Mutations in a minibinder against a bacterial BrnT family toxin

Target, a BrnT family toxin: MGYEWDEESKAGLNFRKHGVRMPEAVPAFDHPNAITIADDESEPNERRFVTLGVGAAGRLLVVVYTWRGENIRIISARLAAPHERKQYGAEL

Starting binder: QNSRIIMSAKEHRRVALESLKIVEEAMKGIGDEKRKKEIYNHFLDVLAKVSSAKEVVNAVLKVIQ

In silico complex, binder last:
């Protein structure tokens, strides 16, 4: 199992938009308190998952991803909003 | 409020990888790439709804026959 993302276009866009570099998001998946929330808004052929977890820089991130075989493909990563931080604390 | 599924990221990945190994083995006899893609998309759909590798495998194997 490994991690991937679109380095040519989406990684740069994600950083400009959210201030998060894709590699920062990778540790969020392994953080002891990380949780996964089902994404009911996904399209049938584009099933997405959302992980709420602490990234490499110690910031709580919302990471949207899908599976590509055994790999996690990171679609976007951003800082958690205040209500998401409250939700994360309640689920611990 | 009642439709949210929450579980640890480690457990969800374990369920996903464990069930995927079984589903991929079952798909080896299928030559039609479009059919394989349909089954894989169904696998992801089921994975989003249940929290047990056994349940995922059972649901996906039903459509493979």
């Amino acid at each position: 199992m490994g991690y991937e993302w679109d380095e040519e276009s989406k990684a740069g866009l994600n950083f400009r938009k959210h201030g998060v570099r894709m590699p920062e998001a990778v540790p969020a998946f392994d953080h002891p308190n990380a949780i996964t929330i089902a994404d009911d808004e996904s399209e049938p052929n584009e099933r997405r998952f959302v992980t709420l977890g602490v990234g490499a820089a110690g910031r709580l991130l919302v990471v949207v991803y899908t599976w590509r075989g055994e790999n996690i493909r990171i679609i976007s990563a951003r800082l958690a909003a205040p209500h998401e931080r409250k939700q994360y604390g309640a689920e611990l | 409020q009642n439709s949210r599924i929450i579980m640890s990221a480690k457990e969800h990945r374990r369920v996903a990888l464990e069930s995927l190994k079984i589903v991929e083995e079952a798909m080896k006899g299928i030559g039609d790439e479009k059919r394989k893609k349909e089954i894989y998309n169904h696998f992801l759909d089921v994975l989003a709804k249940v929290s047990s590798a056994k349940e995922v495998v059972n649901a996906v194997l039903k459509v493979i026959q």

All structures and binding outcomes here are predictions from a modeled interface, not measurements.

Trial 1. H12A+R13K changes helix 1 of the starting binder, the first baseline. H12 rests on target T36 and F49, while R13 touches target M1, W67 and I72, hydrogen-bonds to the F29 backbone and forms a salt bridge with D30. Predicted affinity falls. The variant has no reliable modeled placement, and either mutation could be responsible.

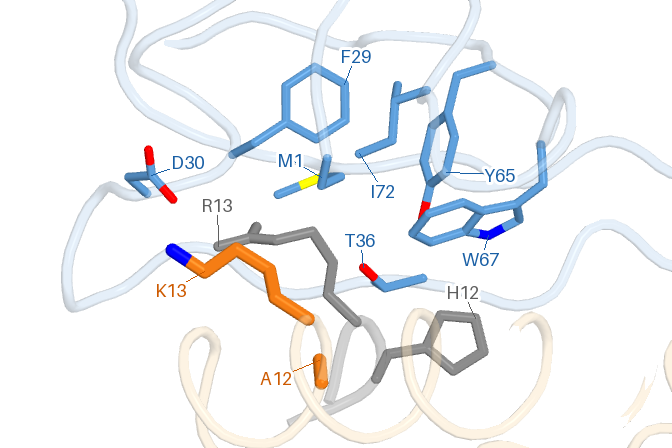
H12A+R13K overlaid on the baseline pose near target F29, D30 and T36, with old side chains gray, new ones orange and target residues blue. In every panel, a dashed line is a polar contact in that particular model; a bond that most other predictions lack is treated as absent in the text.

Trial 2. R13M+L44I+A48E replaces the same arginine and two helix 2 residues: L44, lying against target R47 and W67, and A48, against target R47 and F49. The result is a predicted loss, with no dependable pose. Methionine cannot form the salt bridge to target D30, one of several possible costs.

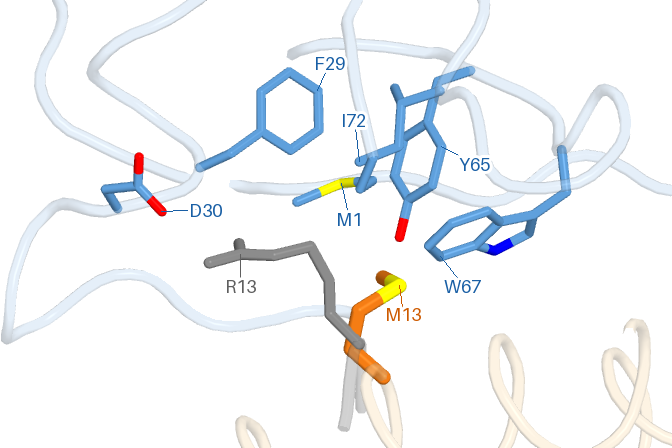
R13M overlaid on the baseline pose, with target F29, D30 and W67.

Trial 3. I6Y+L44E alters the binder's strand, where I6 touches target I35 and E91, along with the leucine beside target R47 and W67. Predicted affinity drops. The binding geometry is uncertain, but a charge in place of leucine may suit the aromatic surface poorly.

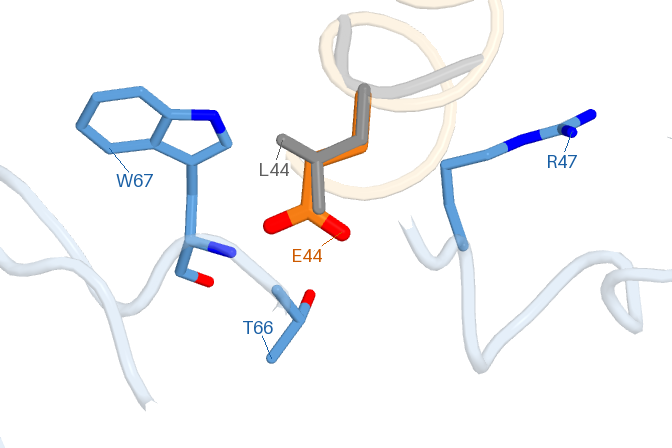
L44E overlaid on the baseline pose, with target R47, T66 and W67.

Trial 4. L17Y replaces a helix 1 leucine that contacts target M1, W67 and E70. This gives a predicted loss. No clear pose emerges, so crowding by the larger ring is only a possible explanation.

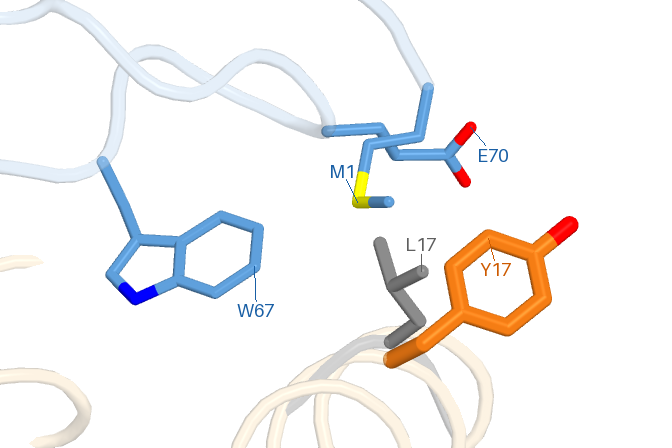
L17Y with target M1, W67 and E70.

Trial 5. I6Q+A9L changes the isoleucine beside target I35 and E91, and a helix 1 alanine that sits on target A34 and shares a backbone hydrogen bond with it. Predicted affinity falls, and the complex is poorly defined. Leucine may be too large for so close an approach, or glutamine may give up useful nonpolar contact.

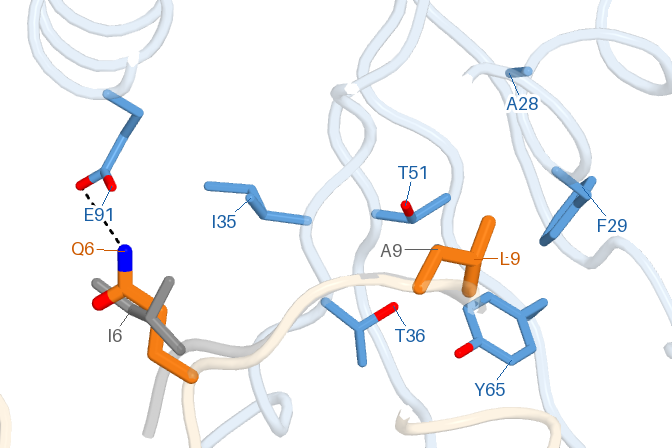
I6Q+A9L with target F29, I35, T36 and E91.

Trial 6. D45P+A48E acts on helix 2, where D45 forms a salt bridge with target R47 and A48 meets target R47 and F49. A predicted loss follows, without a trustworthy pose. Proline removes the charge and may distort the helix, while glutamate may not fit alanine's space.

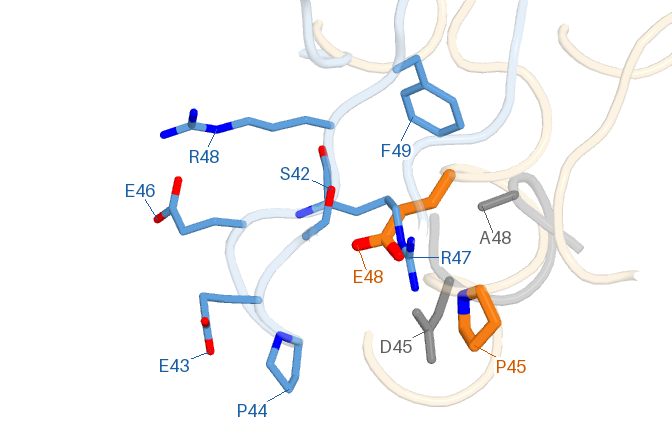
D45P+A48E overlaid on the baseline pose, with target E46, R47 and F49.

Trial 7. H12Q changes only the histidine resting on target T36 and F49. Predicted affinity declines. The variant cannot be placed with confidence, but this single mutation suggests that the flat ring supplies packing that a flexible amide does not.

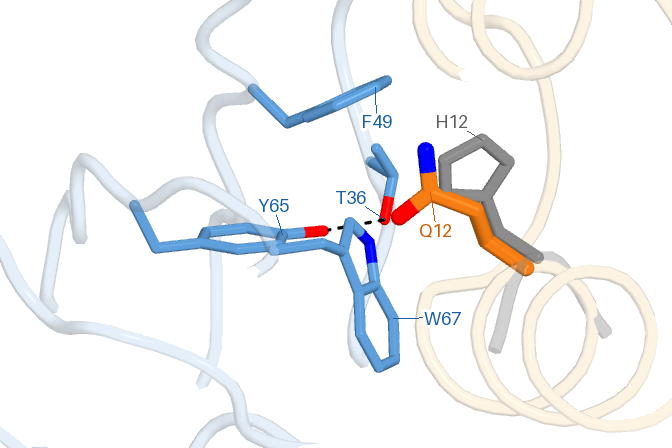
H12Q with target T36, F49, Y65 and W67.

Trial 8. N2S+H12S+R13M alters a loop residue with no lasting target contact, the histidine on target T36 and F49, and the arginine paired with target D30. The outcome is a predicted loss. The pose is unresolved, though removing both the ring and the positive charge is a plausible cause.

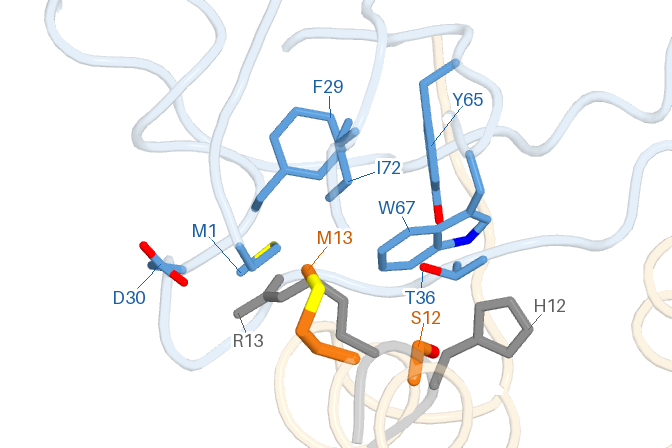
H12S+R13M overlaid on the baseline pose, with target D30, T36 and W67.

Trial 9. S3G+R13K changes a loop serine without a regular target partner and the arginine that reaches target M1, F29, D30, W67 and I72. Predicted affinity rises, and both mutations enter the baseline. K13 keeps the salt bridge to target D30 and the packing on W67 and I72, and hydrogen-bonds to Y3 instead of the F29 backbone. Binder K49 also comes near the like-charged target R47. Lysine may fit this site better, though glycine's flexibility could contribute. The loss in trial 1 now seems more likely to stem from H12A.

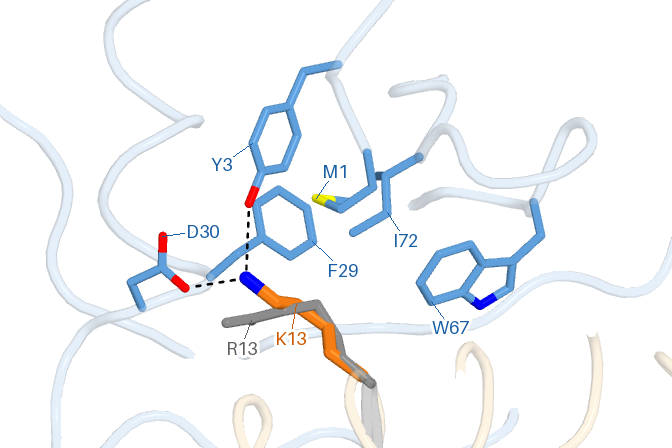
R13K with target Y3, F29, D30, W67 and I72.

Trial 10. N41Y+L44M modifies helix 2, where N41 leans on target N45 and L44 on target R47 and W67. Predicted affinity falls. Both new residues keep those partners, and M44 also reaches target F49, so the contacts do not explain the result.

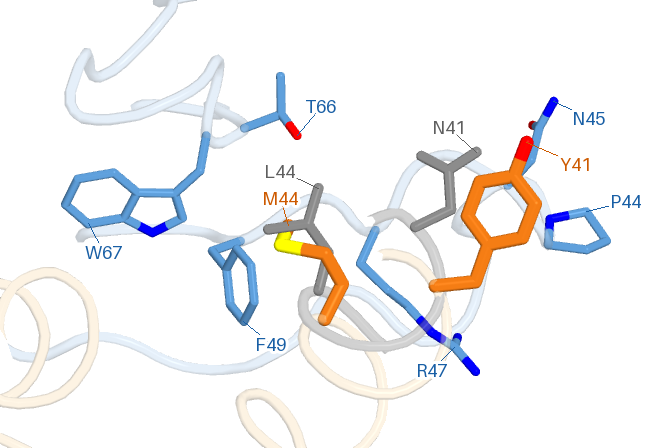
N41Y+L44M with target N45, R47, F49 and W67.

Trial 11. I5V+I6T changes the strand, where I5 shares a backbone hydrogen bond with target A38 and I6 now lies against target I37. The predicted loss is large, and no reliable pose remains. The smaller side chains, one of them polar, may support the strand pairing less well.

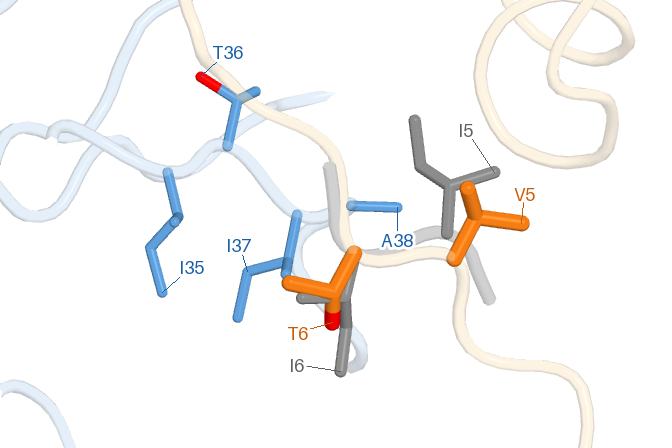
I5V+I6T with target I35, T36, I37 and A38.

Trial 12. I5S+A48S replaces the isoleucine paired with the target A38 backbone and the alanine against target R47 and F49. The pair brings a predicted loss. S5 loses the backbone bond and only grazes target T36, I37 and A38, while S48 retains target F49 but not R47. Loosening at either site could account for this.

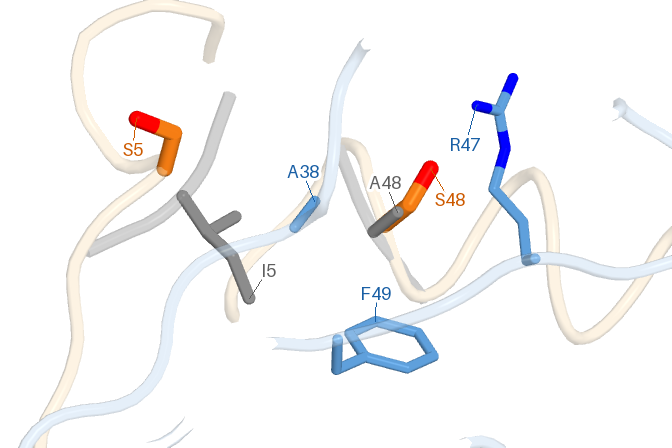
I5S+A48S with target A38, R47 and F49.

Trial 13. R4W+A16S+L47A changes residues in the strand, helix 1 and helix 2 that touch target I37, W67 and F49, respectively. Predicted affinity falls sharply. With no credible pose, the cause is open: serine and alanine may cover the target's aromatic rings poorly, or tryptophan may disturb the strand.

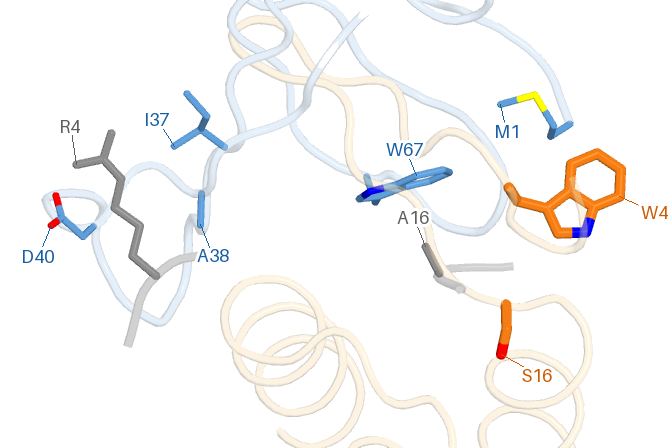
R4W+A16S overlaid on the baseline pose, with target I37, D40 and W67.

Trial 14. Y40F+F43W+V57A involves helices 2 and 3. Y40 touches target G69 and hydrogen-bonds to the backbone there and at W67, whereas binder F43 and V57 have no persistent target contact. The result is a predicted gain, and all three join the baseline. F40 gives up the hydrogen bonds but lies along target W67, R68 and G69, and W43 reaches target W67. Binder L20 loses contact with target G69. Fuller packing around W67 is a likely reason, although no mutation is tested alone.

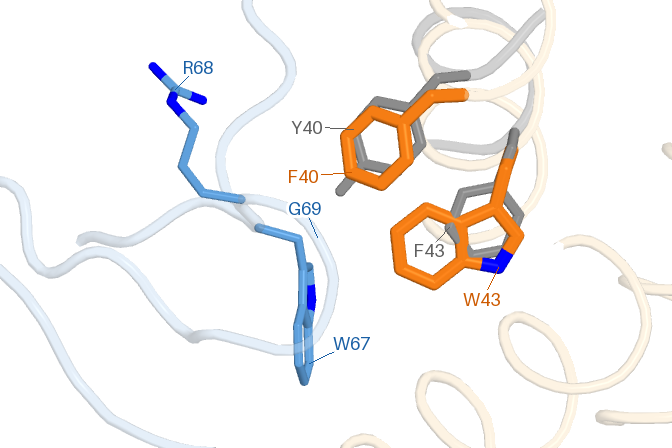
Y40F+F43W with target W67, R68 and G69.

Trial 15. M7K+H12Q replaces the strand methionine, whose backbone bonds to target T36, and the histidine on target T36 and F49. A large predicted loss results. K7 keeps its backbone bond. Q12 stays on target T36 and hydrogen-bonds to Y65 but leaves F49, while binder A9 and L20 pick up target F29 and G69, respectively. Together with trial 7, this suggests that the histidine's contact with F49 is hard to replace, though M7K may add to the cost.

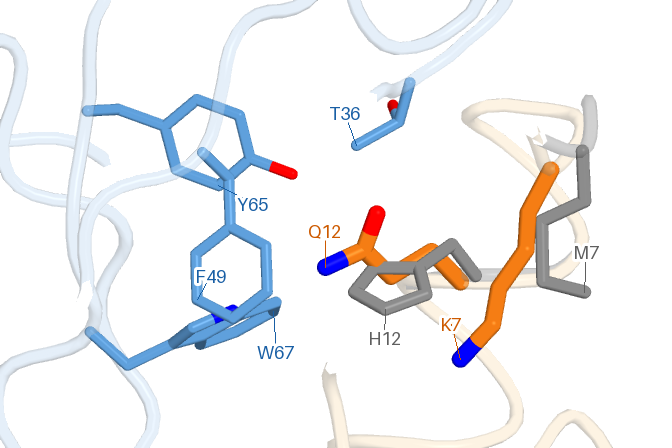
M7K+H12Q with target T36, F49 and Y65.

Trial 16. A9E+K13R alters helix 1. A9 bonds to the target A34 backbone and touches A34 and I35, while K13 engages target M1, Y3, D30, W67 and I72. Predicted affinity drops steeply, leaving the placement uncertain. Arginine is accommodated in the starting binder, so glutamate in alanine's close quarters is the stronger suspect, but the reversal may also matter.

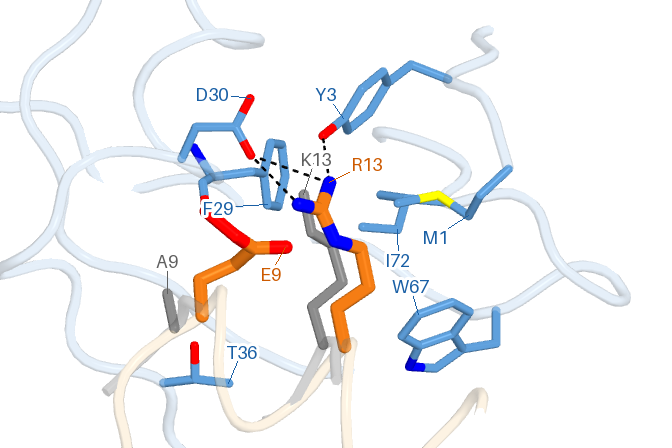
A9E+K13R with target Y3, F29, D30 and T36.

Trial 17. I5L changes the strand residue whose backbone bonds to target A38. Predicted affinity rises, and L5 is carried forward. The same bond persists and the residue gains no partner, so the contacts offer no explanation.

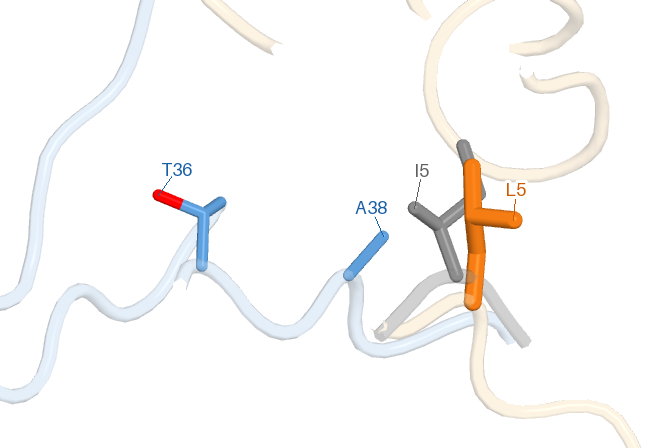
I5L with target T36 and A38.

Trial 18. S51R+S52T replaces two binder loop serines that make no sustained contact with the target. This yields a predicted gain, and both are kept. Neither new residue settles against the target, leaving the reason unclear.

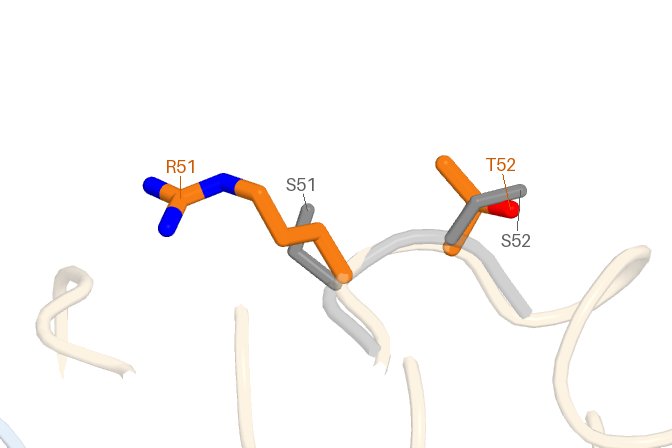
S51R+S52T, with no target residue close enough to be drawn.

The best design overall is that of trial 18, which carries S3G+I5L+R13K+Y40F+F43W+S51R+S52T+V57A. It has a confidently modeled interface and a large predicted gain over the start.

Final binder: QNGRLIMSAKEHKRVALESLKIVEEAMKGIGDEKRKKEIFNHWLDVLAKVRTAKEVANAVLKVIQ

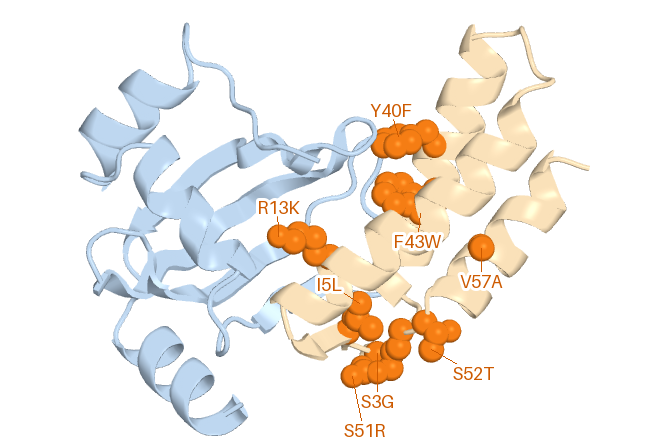
The whole final complex, with the target pale blue, the binder pale orange and side chains that differ from the start as orange spheres.

The predictions favor a binder that pairs its backbone with the target's strand and flanking loops. In the final model, binder G3, L5, M7 and A9 bond to target D40, A38, T36 and A34, respectively. Binder R4 and I6 cover target I37, and R4 also forms a salt bridge with target D39. Leucine is preferred to isoleucine at binder position 5, and variants with polar residues at 5 or 6, or larger ones at 9, fare worse.

On the helices, the predictions favor histidine at binder position 12 against target T36 and F49, and a positive side chain at 13 facing target D30, with lysine also reaching Y3. Target W67 and F49 are best served by nonpolar cover, supplied by binder A16, L17, F40, W43, L44, L47 and A48, while binder D45 pairs with target R47. The clearest mutations to avoid are H12Q and L17Y, each a predicted loss alone. Removing the charge at binder position 13, placing glutamate at 44 or 48, and putting proline at 45 also look unfavorable, though that evidence comes only from combined mutations.